# A nanobody against a bacterial WbqC family protein

The nanobody covers a mixed surface on this WbqC family protein: a hydrophobic pocket, a patch built around a tryptophan and an arginine, and a glycine-rich loop leading into a helix that carries a glutamate.

Target sequence: MKVAIMQPYFFPYIGYFQLLNEVDTFVIYDDIEYTKKGWINRNRLQLNGKEFMFTLPLKKASDYLPVNQRELANSWVKDKNKLLNKISSTYQNAPYFETVWPLVVNIFNCTHINLFDFIFNSITELTKWFNIQTNLVVSSSLKYNSELKAHDKVINLCQALNTIEYINPIGGLELYNKQDFINNDLKLTFINPILKSYSQSATPFLSHLSILDVIMYNSHEEVKRIINEDFELL

Starting nanobody: QVQLQESGGGLVQAGGSLRLSCTTSGFTISDYAVSWFRQAPGEEREFVGRIGPGDDDTRYADSVKGRFTISRDNAKNTFYLQMNSLKTEDTAVYYCAATSEAFFQIYWGQGTQVTVSS

Residues are numbered sequentially along each chain, not by an antibody scheme. All structures and outcomes here are computed predictions, and real binding may differ.

## CDR3 and CDR2 at the pocket and helix

What happens when T99K and F104W enter CDR3 together? Binder T99 hydrogen-bonds to target E174, while binder F104 fills the target pocket lined by M6, Y13, G15, Y16, L19, P169, I191 and P193. By the model, this candidate is far less likely to bind and cannot be placed reliably. Either larger side chain might crowd its site.

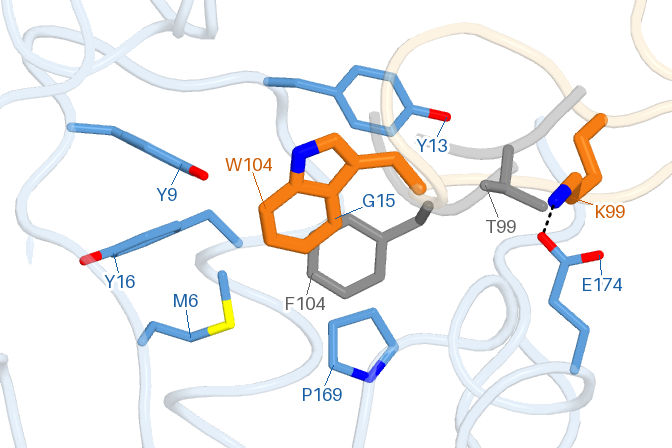
F104W and T99K near target Y13, Y16 and E174, with old side chains gray, new ones orange and target residues blue. Each close-up shows one of several predicted models, with close polar atoms joined by dashes; only those that persist from model to model count as bonds in the text.

How do P53D and E101W fare? Binder P53 grazes target K37, and binder E101 hydrogen-bonds to target N168 beside P169, G171 and G172. Predicted binding becomes much less likely, with no dependable arrangement. Tryptophan may be too bulky, or losing proline may loosen CDR2.

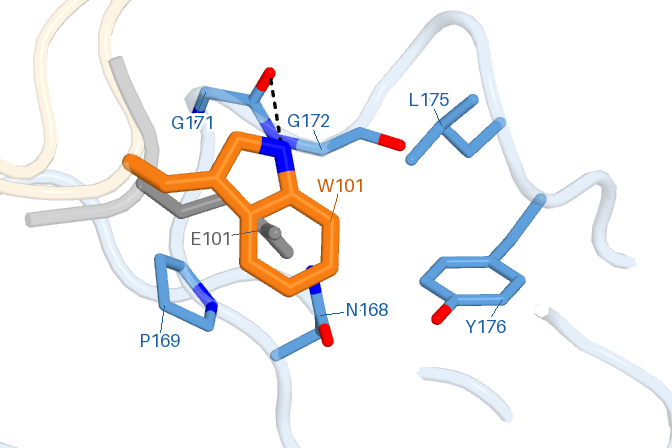
E101W beside target N168, P169, G171 and G172.

What about R50H with F104M? Binder R50, in CDR2, forms a salt bridge with target E174, and binder F104 occupies the pocket. The model finds binding far less likely and settles on no clear complex. Losing the charge or the aromatic ring could be responsible. The starting design remains the best design so far.

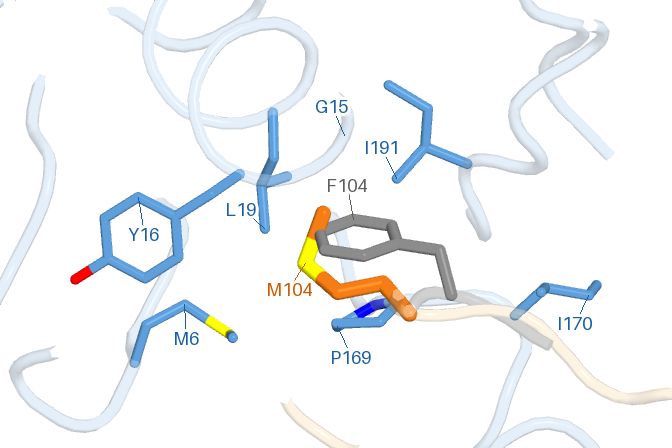
F104M among target M6, Y16, L19 and I191.

## The tryptophan patch and the glycine loop

What does D31Y do in CDR1, where the aspartate touches target W39 and pairs with target R44? This candidate is more likely to bind, by the model, and becomes the best design so far. The tyrosine lies against target W39, R44 and M53 and hydrogen-bonds to target E51. That broader contact apparently outweighs the lost salt bridge.

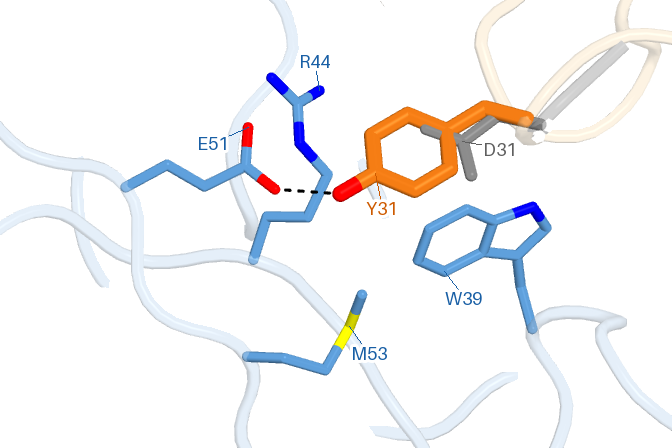
D31Y with target W39, R44, E51 and M53.

How does Y31V affect that patch, which the tyrosine now spans? The modelled chance of binding falls, so tyrosine stays. Valine touches only target R44, suggesting that a hydrophobic side chain also needs reach here.

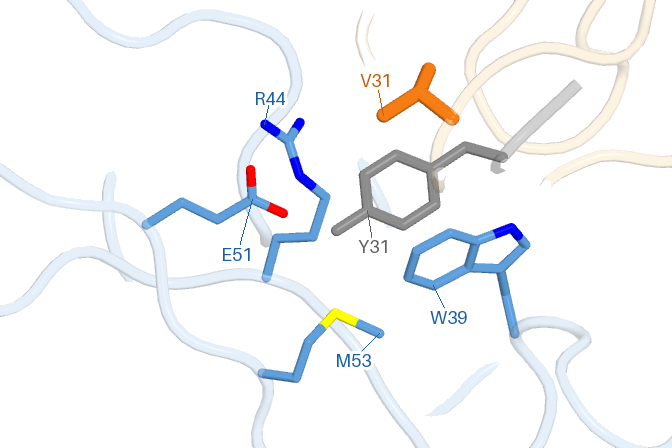
Y31V with target W39, R44, E51 and M53.

What follows from T99S, where the threonine rests against target G171 and hydrogen-bonds to target E174? The model makes binding more likely, and the substitution is carried forward. Serine keeps that hydrogen bond and adds one to the backbone of target G171. Removing the methyl group probably lets the hydroxyl sit better against the loop.

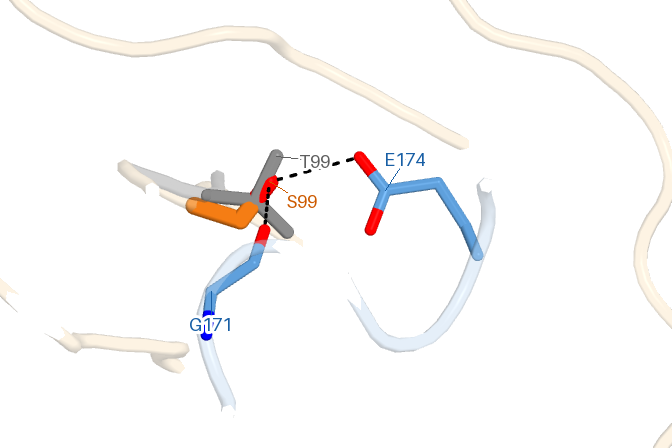
T99S beside target G171 and E174.

And Y31E with R59F? Binder Y31 covers the tryptophan patch, while binder R59, in CDR2, only brushes target A150 and L175. This pair is predicted less likely to bind and is dropped. Glutamate touches target W39 and forms a salt bridge with R44 but misses E51 and M53, and phenylalanine finds no lasting contact. The result fits a preference for tyrosine, though R59F may contribute.

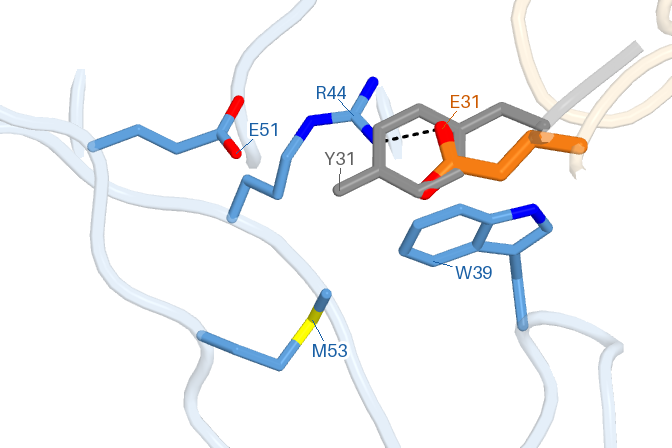
Y31E with target W39, R44, E51 and M53.

## The centre of CDR3

What comes of E101V with F103L? Binder E101 hydrogen-bonds to target N168, and binder F103 lies against target W39, R44 and H208. By the model, binding is about as likely as before, and neither substitution is kept. Valine meets target M6 and P169, while leucine retains target W39 and H208. Hydrophobic contact may offset the lost hydrogen bond.

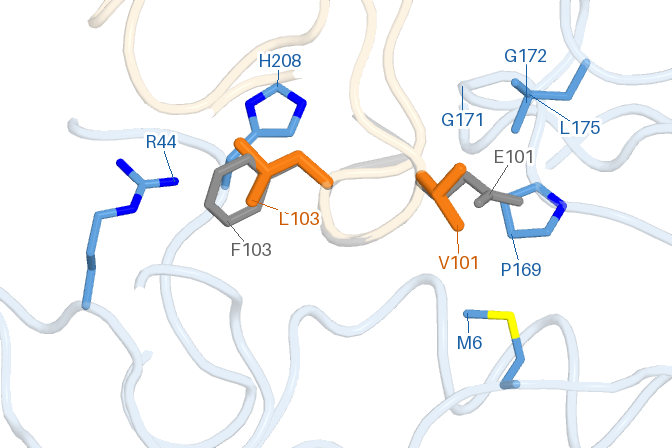
E101V and F103L near target M6, R44, P169 and H208.

How does the interface respond to E101D and Q105I, which replace residues hydrogen-bonded to target N168 and H208, respectively? The candidate is far less likely to bind in the model. The nanobody shifts: aspartate meets target W39, isoleucine meets target I170 and G171, and binder Y31 loses target R44 and E51. The lost hydrogen bonds may have helped position CDR3.

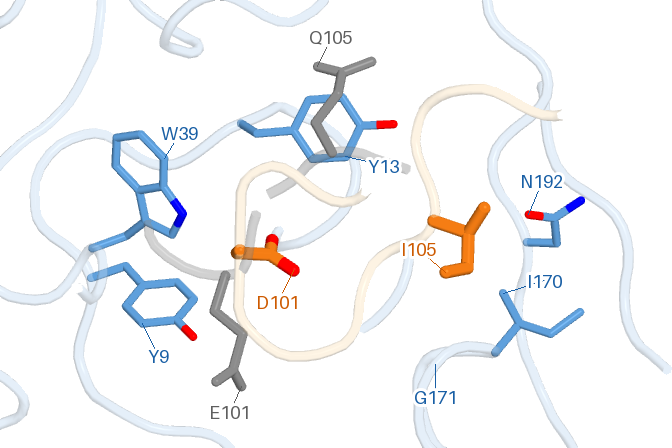
E101D and Q105I near target W39, I170 and G171, with the old binder laid onto the new pose.

What if E101D comes with F104Y, changing both the partner of target N168 and the ring in the pocket? The predicted likelihood of binding drops sharply, leaving no trustworthy placement. Aspartate may be too short, or the tyrosine hydroxyl costly to bury.

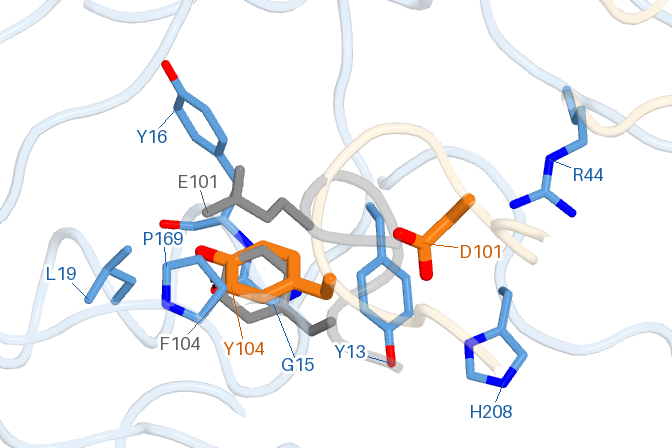
F104Y and E101D near target Y13, Y16, L19 and P169.

## CDR3 and its neighbouring loops

What do G54D and Q105S bring? Binder G54, in CDR2, has no stable target contact, and binder Q105 hydrogen-bonds to target H208. The model judges this candidate more likely to bind, so both substitutions join the best design so far. Aspartate forms a salt bridge with target K36, while serine only skims target I170, G171 and H208. The new charge pair is a plausible cause, but neither substitution is tested alone.

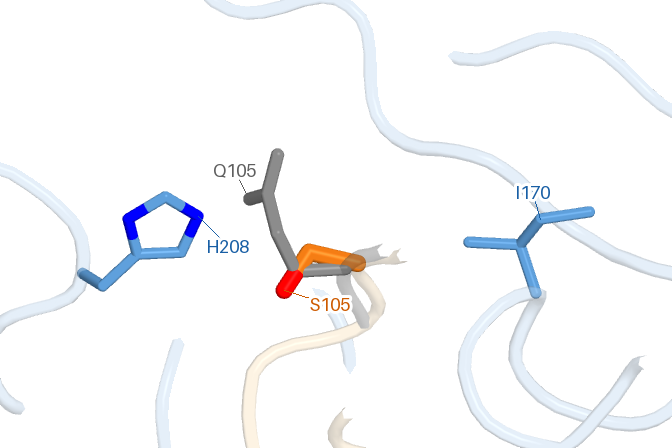
Q105S beside target I170 and H208.

Where do R50K and S105Y lead? Binder R50 lies along target E174 and L175, forming a salt bridge with the former, and binder S105 makes only glancing contact. Binding is much less likely, by the model. Lysine keeps the salt bridge but loses the packing, tyrosine leans on target H208, and binder S35 loses a hydrogen bond to target E174. The helix may need arginine's broad tip, or tyrosine may crowd CDR3.

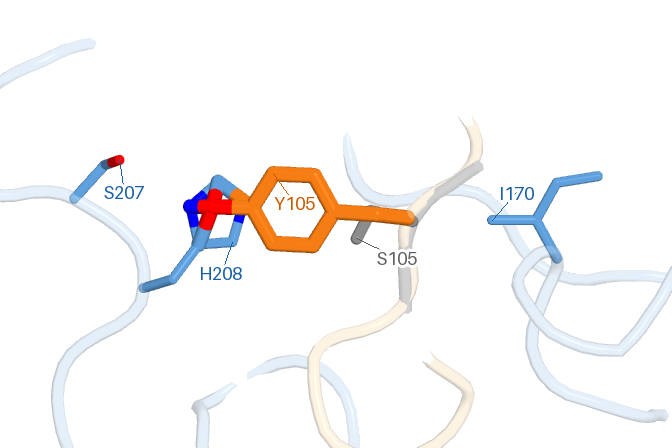
S105Y near target I170, S207 and H208.

How about Y31D and E101M, replacing the ring on the tryptophan patch and the glutamate bonded to target N168? The model rates the candidate less likely to bind. Aspartate restores the salt bridge with target R44 but gives up E51 and M53, and methionine touches target N168 and the glycine loop without a hydrogen bond. Undoing D31Y could explain the decline, leaving methionine's effect uncertain.

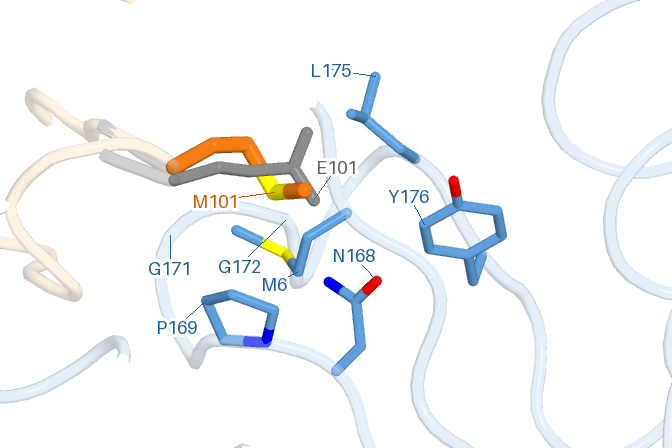
E101M beside target N168, P169, G171 and G172.

What results from E101V with F103N, where the glutamate bonds to target N168 and the phenylalanine contacts target W39, R44 and H208? Predicted binding is far less likely, and no reliable complex emerges. Since E101V is tolerated alongside F103L on an earlier background, the polar asparagine is the likelier cause.

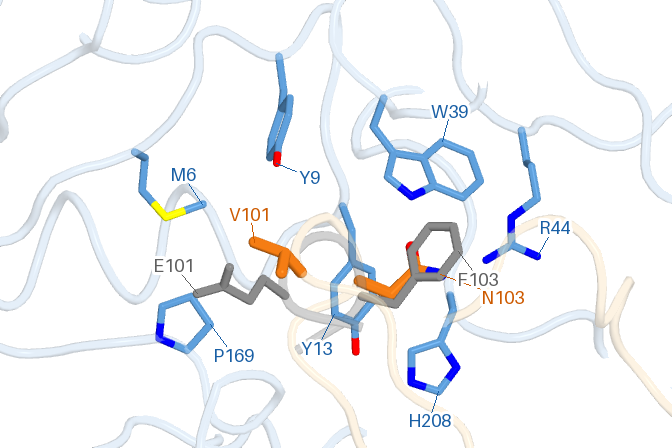
E101V and F103N near target W39, R44, P169 and H208.

## The whole interface

The best design overall carries D31Y, G54D, T99S and Q105S. By the model, it is far more likely to bind than the starting nanobody, and its interface is predicted with confidence.

Final sequence: QVQLQESGGGLVQAGGSLRLSCTTSGFTISYYAVSWFRQAPGEEREFVGRIGPDDDDTRYADSVKGRFTISRDNAKNTFYLQMNSLKTEDTAVYYCAASSEAFFSIYWGQGTQVTVSS

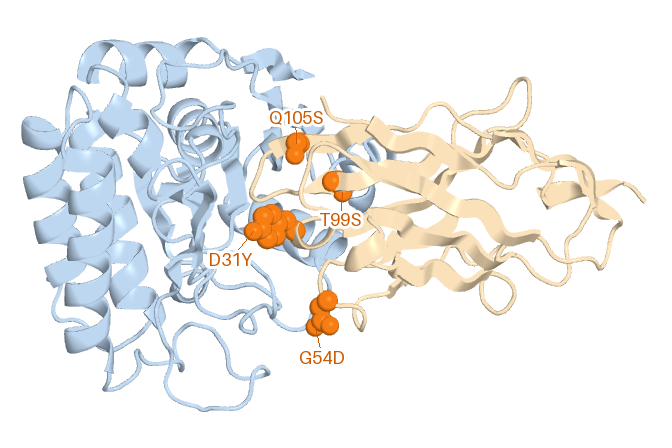
The final complex, with the target pale blue, the binder pale orange and the side chains that differ from the start as orange spheres.

The predictions favor a hydrophobic centre on the binder: phenylalanine at 104 for the pocket, and phenylalanine, or perhaps leucine, at 103 against target W39. Binder position 31 does best with tyrosine, which reaches target E51 and M53. Around target E174, they favor binder R50 and a small hydrogen-bonding serine at 99. Aspartate at binder position 54, facing target K36, is favored together with serine at 105. Binder E101 supplies a hydrogen bond to target N168, though it appears replaceable.

On the binder, the predictions argue against valine or an acid at 31 and asparagine at 103. Every candidate that replaces F104 or R50, shortens E101 to aspartate, or puts isoleucine or tyrosine at 105 is predicted far less likely to bind, although each carries a second substitution that may share the blame.